A histidine on one of the target's helices sat at the heart of the modelled binding site, ringed by nanobody side chains that leaned against it or hydrogen bonded to it. The target was a sulfurtransferase from Flavobacteriales. Every structure and outcome here was computed by prediction, and none was measured in an experiment.

The target sequence: MISKKISPNELTDLIHNKSDISIVDIRELYEIENDGKLDSSIHIPMGELVNKLGDIPPAEKIIFHCKSGNRSENILNFLMMNNLYQENYFTLEGGFSAIKKK

The starting nanobody: QVQLVESGGGLVQSGDSLRLSCTASGRISTINIMGWYRQAPGKRRELVADITESGNTKYADSVKGRFTISRDNTKDTVYLQMNSLKPEDTAVYYCNALILVNSQNYWGKGTQVTVSS

In silico complex, binder last:
Amino acid sequence: MISKKISPNELTDLIHNKSDISIVDIRELYEIENDGKLDSSIHIPMGELVNKLGDIPPAEKIIFHCKSGNRSENILNFLMMNNLYQENYFTLEGGFSAIKKK
Amino acid sequence: QVQLVESGGGLVQSGDSLRLSCTASGRISTINIMGWYRQAPGKRRELVADITESGNTKYADSVKGRFTISRDNTKDTVYLQMNSLKPEDTAVYYCNALILVNSQNYWGKGTQVTVSS
């Protein structure tokens, strides 16, 4: 079973349209300090995510991202295996790097 | 350090057309949204139209059906085709570029569009 993905272009369009979304940045703080962030995102490091799922504002789509997509895909697969997954959970394909691209 | 250079403004008569262009330069992340704002004397700067990298557009109600925004991503250039111009379209038109990483906004110096009766 594979977690659902949103492309960087889809995410940009969702932000542009002011769509009902929550964006969760699961990177460590030093990665944000080094590479920047999406200002609309909520920072919950991966190790805290299971305990803080209730802190995520409800939305039609909840999009989790890390640097390259691997960590967010892995944590969503973990949530599926443990019955914590919701159908509105998505990963950002290619992660933060794909939004930044340079 | 994105620099935006507008061109295409001028003085025209009511009913005429103009085409604005704006080219972005500099070392940058992907420019996620490009667009045009305008400011008439004594008024706030307002969105005219913008366009995402994938081509998703928004228009101010006052320009729908008359103005068309388009974008050439290979040249980092945005265009505004302005048809059926009216005196109320008179304003300085500013190019805008938005990079979503750290919400970086860049503005051009503006180009004057004046529409006489």

Residues are numbered sequentially along each chain, without an antibody numbering scheme, which makes that histidine His16. The nanobody's CDR2 covered it and its neighbours Asn9, Thr12, Asp13 and Asn17. CDR3 reached the target loop from Gly36 to Asp39 and the nearby Phe96, while CDR1 lay beside the target's lysine-rich tail. Each step modified the current lead, meaning the best design so far.

The first step was S29R+I33L+D50Y+N102E. In the nanobody, Ser29 had grazed target Lys100 and Lys102, Ile33 and Asp50 had rested against His16, with Asp50 also hydrogen bonding to it, and Asn102 had bonded to the backbone of target Lys37. The variant ranked far worse and could not be placed reliably on the target. A bulky tyrosine may have crowded His16, but the four substitutions could not be judged separately.

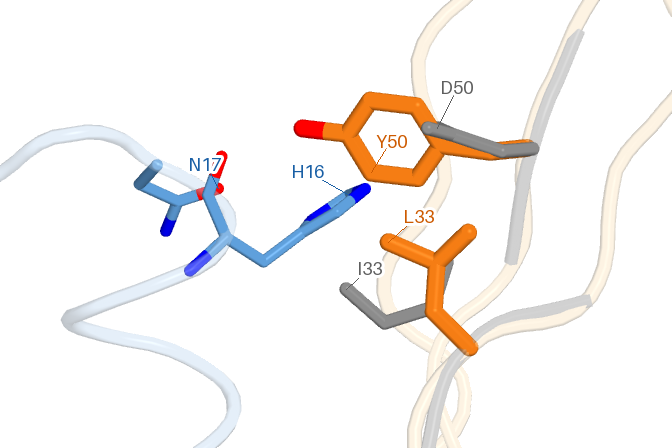
D50Y and I33L, with the variant laid onto the earlier pose, show old side chains in gray, new ones in orange, and target His16 and Asn17 in blue. These views use one predicted model apiece and draw its polar contacts as dashes; the text goes by what most predictions agree on, which may be fewer bonds.

Next came T30G, which removed a CDR1 side chain that had rested on target Lys101. This design was predicted to bind more tightly and became the current lead. Gly30 only brushed Lys101. Elsewhere, nanobody Asn56 gained a hydrogen bond to target His16, and nanobody Ser103 eased away from target Asp39 while keeping its hydrogen bond. Glycine's small size and backbone freedom may have helped CDR1 settle beside the tail.

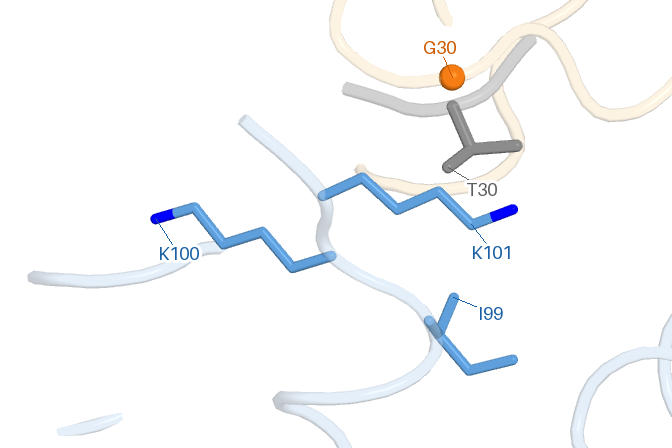
T30G is shown beside target Ile99, Lys100 and Lys101.

The third step combined T57S+K58Y+L100F+V101D. In CDR2, Thr57 had skimmed target His16, while Lys58 lay against it and bonded to its backbone. In CDR3, Leu100 had touched target Thr12 and Ile15, and Val101 had nestled against target Gly36, Phe96 and Lys100. Predicted binding was much weaker, with no dependable pose. A charge in place of the valine was a plausible cause, though the larger aromatic side chains might also have fitted poorly.

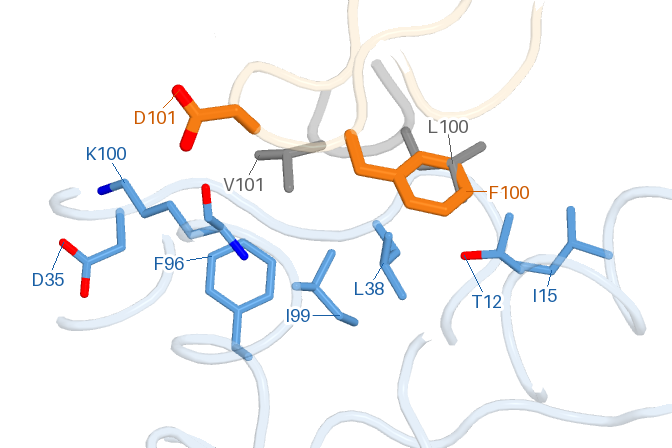
L100F and V101D appear with target residues including Thr12, Ile15, Phe96 and Ile99.

K58Q+V101D again replaced the nanobody's lysine at target His16 and its valine at target Phe96. The pair ranked far worse than the current lead, and no convincing complex emerged. Suspicion fell on the shared aspartate, since burying a carboxylate against a nonpolar surface means stripping away its water. Both variants also lost Lys58, however, so neither isolated the cause.

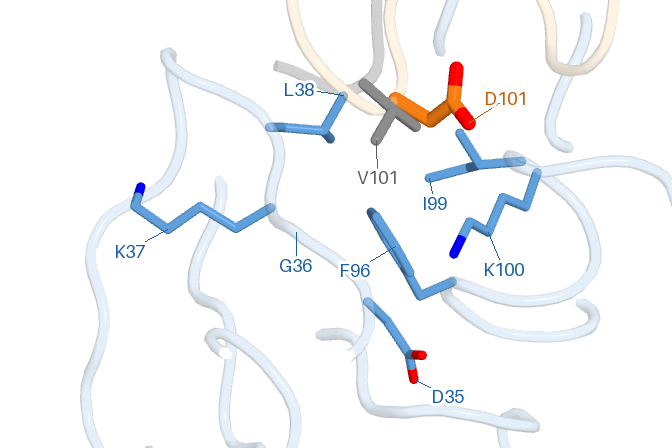
V101D is drawn among target Asp35, Gly36, Phe96, Ile99 and Lys100.

The fifth step, N56T+T57L, altered adjacent CDR2 residues. Asn56 had lain against target Asp13 and hydrogen bonded to His16 and Asn17, whereas Thr57 had hardly reached His16. Together the substitutions were predicted to weaken binding greatly. Thr56 bonded to Asp13 instead of the asparagine's two partners, and Leu57 remained at the margin. The shorter threonine probably could not span the same gap, although the leucine may have added a cost of its own.

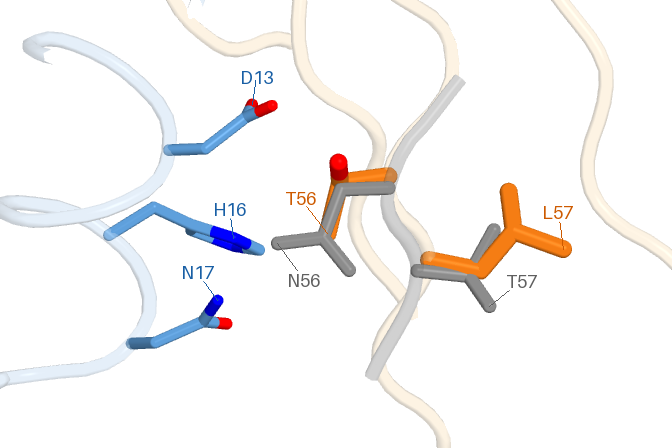
N56T and T57L are shown with target Asp13, His16 and Asn17.

In I28P+T52I, the nanobody gave up Ile28, which had no lasting target contact, and Thr52, which had touched target Thr12 and His16 and hydrogen bonded to Asp13. This design ranked far worse. Ile52 kept the packing but had no hydroxyl for the bond. Nearby in CDR2, Ser54 also lost its bond to Asp13, and Asn56 switched from His16 and Asn17 to Asp13. That disturbed polar network was a likely explanation, though proline could also have strained CDR1.

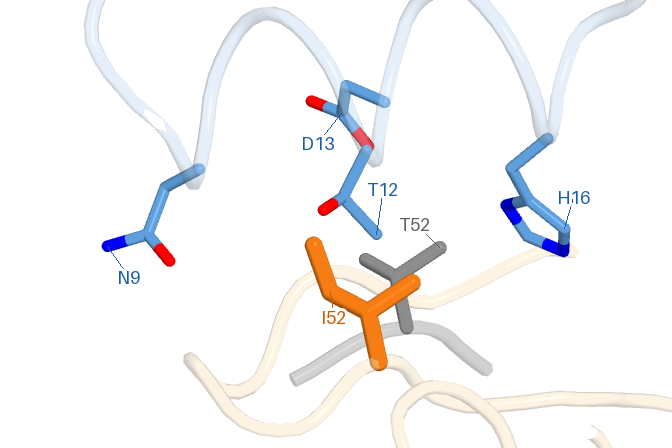
T52I is pictured with target Asn9, Thr12, Asp13 and His16.

R27S replaced a CDR1 arginine that had made no consistent contact with the target. Predicted binding was essentially unchanged, so the current lead stayed. Ser27 only just reached target Lys102, suggesting that this position lay too far out to matter much.

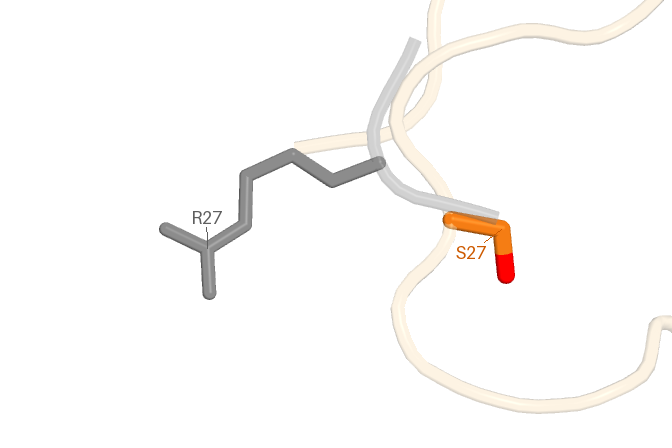
R27S is shown with no target residue close enough to draw.

With L100A, the eighth step trimmed the CDR3 leucine that had covered target Thr12 and Ile15. The nanobody was predicted to bind much more weakly, and its position on the target became uncertain. Since this was the only substitution, the loss could be traced to the leucine. Alanine's methyl group was presumably too small to cover that nonpolar stretch of helix.

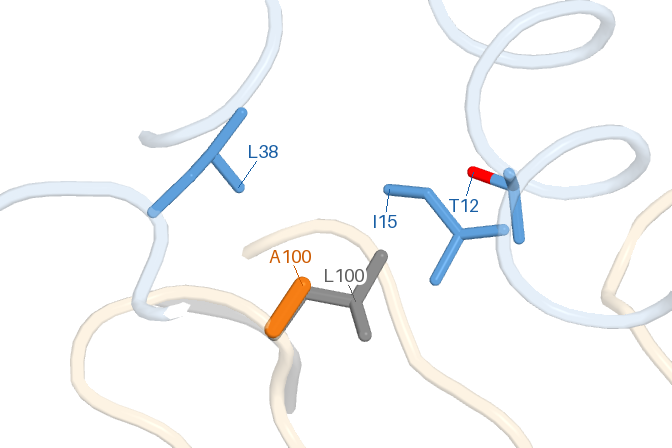
L100A appears beside target Thr12, Ile15 and Leu38.

I28V+D50P+T52Q+V101P involved all three CDRs. Ile28 had stood clear of the target, Asp50 and Thr52 had bonded to target His16 and Asp13 respectively, and Val101 had sat against target Phe96. The combination ranked far worse, leaving no trustworthy pose to inspect. Proline restricts the backbone and lacks an amide hydrogen, so two of them may have distorted the binding surface, on top of any lost side-chain bonds.

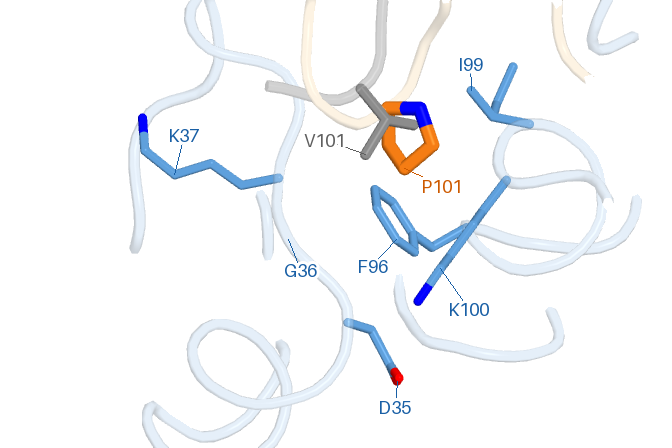
V101P, with the variant laid onto the earlier pose, is shown near target Gly36, Phe96, Ile99 and Lys100.

The tenth step was N56K, at the CDR2 asparagine that had touched target Asp13 and bridged His16 and Asn17. It was predicted to weaken binding. Although a lysine might have paired with the aspartate, Lys56 made only glancing contact with Asp13 and Asn17. A long, flexible amine was apparently a poor substitute for a compact amide that can both donate and accept hydrogen bonds.

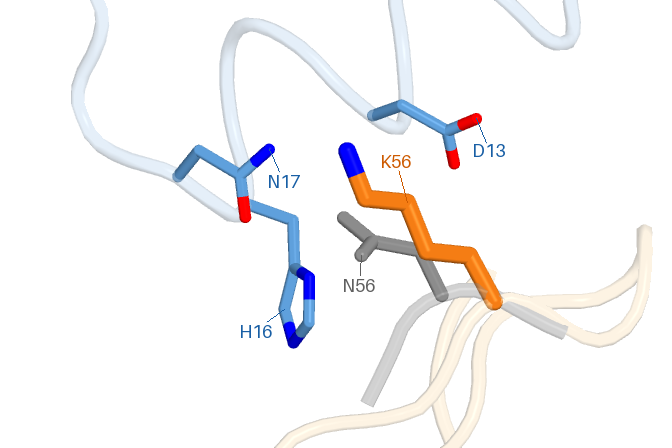
N56K is drawn with target Asp13, His16 and Asn17.

N56L exchanged the same bridging asparagine for a nonpolar side chain of similar shape. The result ranked worse than the current lead. Leu56 still rested on target Asp13 but formed no hydrogen bonds to the target. Threonine, lysine and leucine had all lost the links to His16 and Asn17, which suggested that those bonds were the asparagine's main contribution.

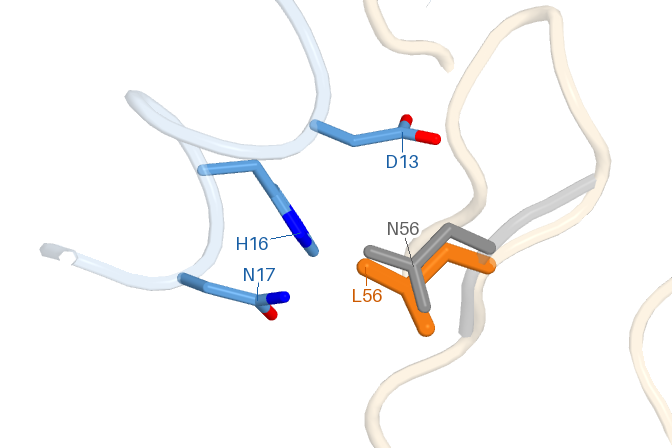
N56L is pictured alongside target Asp13, His16 and Asn17.

Then came S29F+S103N. In the current lead, CDR1's Ser29 had lain against target Lys102, and CDR3's Ser103 had hydrogen bonded to target Asp39. The variant was predicted to bind far more tightly, and both substitutions were carried forward with T30G. Asn103 kept the bond to Asp39 and added close packing, while Phe29 merely skimmed target Lys100 and Lys102.

Other contacts shifted too. Nanobody Ile31 gained contact with target Pro8 and Thr12 and formed a backbone-to-backbone hydrogen bond with target Ile99, while nanobody Leu100 slipped off target Ile15. The benefit may have come from a reseated CDR1, a closer fit at Asp39, or both.

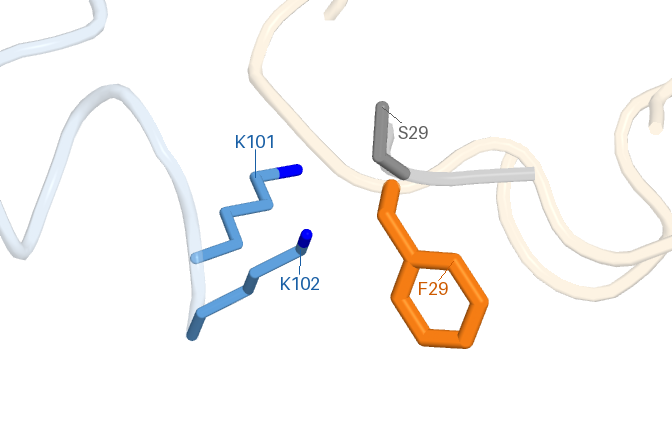
S29F is shown next to target Lys101 and Lys102.

The thirteenth step was G30I+N103A. By now the backbone of nanobody Gly30 was hydrogen bonded to that of target Lys100, and nanobody Asn103 was holding target Asp39. These substitutions were predicted to weaken binding sharply, and no reliable arrangement was found. Isoleucine may have obstructed the close backbone approach, and alanine had no polar group to offer the aspartate. Either could have contributed.

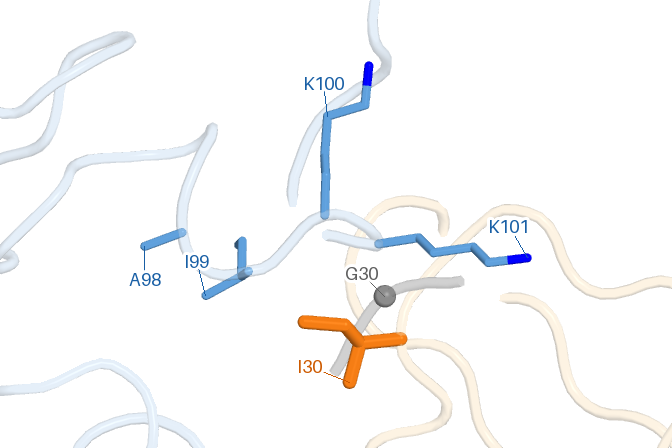
G30I appears with target Ala98, Ile99, Lys100 and Lys101.

R27S+I31S+T57S+V101I followed. Nanobody Arg27 had no persistent partner, and Thr57 only grazed target His16. CDR1's Ile31 had touched target Pro8, Thr12, Ile99 and Lys101, and CDR3's Val101 had touched target Gly36, Phe96, Ile99 and Lys100. This design ranked better and became the current lead, with all four substitutions retained.

Ser31 kept the packing and backbone bond with target Ile99 but let the other contacts go, and Ser27 and Ser57 stayed peripheral. Ile101 met the same partners as the valine, perhaps filling the space more fully with its extra carbon. The contacts alone did not explain the gain, and no single substitution could claim it.

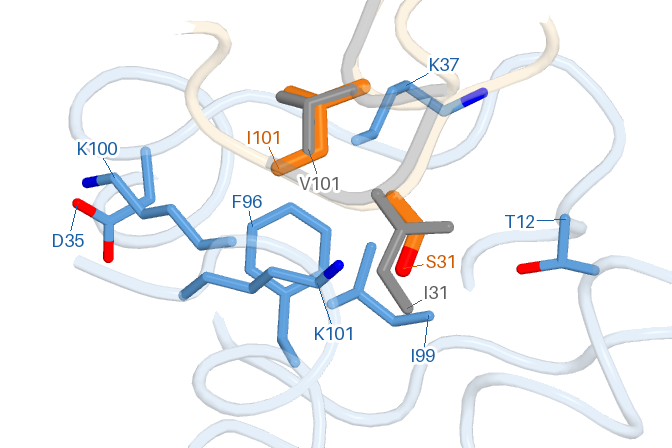
V101I and I31S are drawn with target residues including Thr12, Phe96, Ile99 and Lys100.

G30I was then made alone, at the CDR1 glycine whose backbone had paired with target Lys100. Predicted binding was far weaker. Ile30 rested on target Lys102 and the backbone bond disappeared, as did nanobody Ser31's bond and packing with target Ile99. New contacts from nanobody Phe29 to target Lys100 and from nanobody Leu100 to target Ile15 did not compensate. Glycine had now outranked both threonine and isoleucine, suggesting that a branched side chain here kept the two backbones apart.

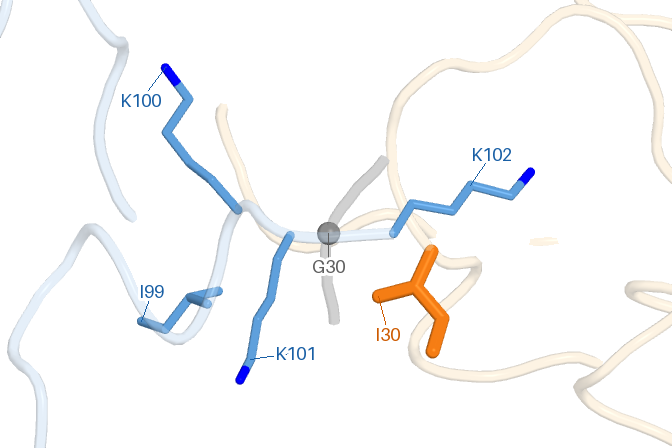
G30I is shown beside target Ile99, Lys100, Lys101 and Lys102.

The sixteenth step, I101E, put glutamate where the CDR3 isoleucine had met target Gly36, Phe96, Ile99 and Lys100. It ranked far worse and yielded no credible pose. Despite the lysines nearby, this spot seemed to behave as a hydrophobic pocket that disfavored a negative charge, a reading that also fitted both variants containing V101D.

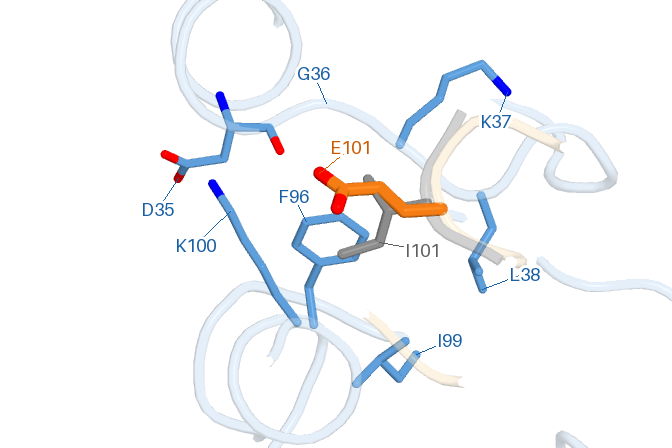
I101E is pictured among target Asp35, Gly36, Phe96, Ile99 and Lys100.

The best design overall came from the fourteenth step and carried R27S+S29F+T30G+I31S+T57S+V101I+S103N. It was predicted to bind far more tightly than the starting nanobody, with a confidently modelled interface.

Its sequence: QVQLVESGGGLVQSGDSLRLSCTASGSIFGSNIMGWYRQAPGKRRELVADITESGNSKYADSVKGRFTISRDNTKDTVYLQMNSLKPEDTAVYYCNALILINNQNYWGKGTQVTVSS

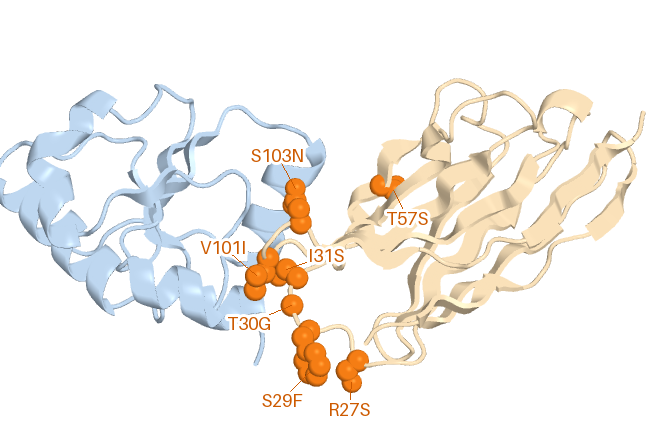
The whole final complex is shown with the target in pale blue, the nanobody in pale orange, and side chains that differ from the start as orange spheres.

Around target His16, the predictions favored a precise polar network. Nanobody Asp50, Asn56 and Lys58 hydrogen bonded to the histidine while Ile33 leaned on it, and the small hydroxyl side chains of Thr52 and Ser54 suited target Asp13. Asparagine outranked every alternative tried at position 56. In CDR3, the preference was for substantial aliphatic side chains, with Leu100 against target Thr12 and Ile101 or valine against target Phe96, followed by polar Asn102 and Asn103 along target Lys37 and Asp39. In CDR1, it was for glycine at position 30, with the backbones of residues 30 and 31 bonded to target Lys100 and Ile99.

Nanobody position 27 tolerated a change to serine with little effect. The predictions argued against a branched side chain at 30, losing the amide at 56, shrinking the leucine at 100 or placing an acid at 101. Less certainly, because they were only tried in combination, they also discouraged substitutions at nanobody Asp50, Thr52 and Lys58, and prolines in the binding loops.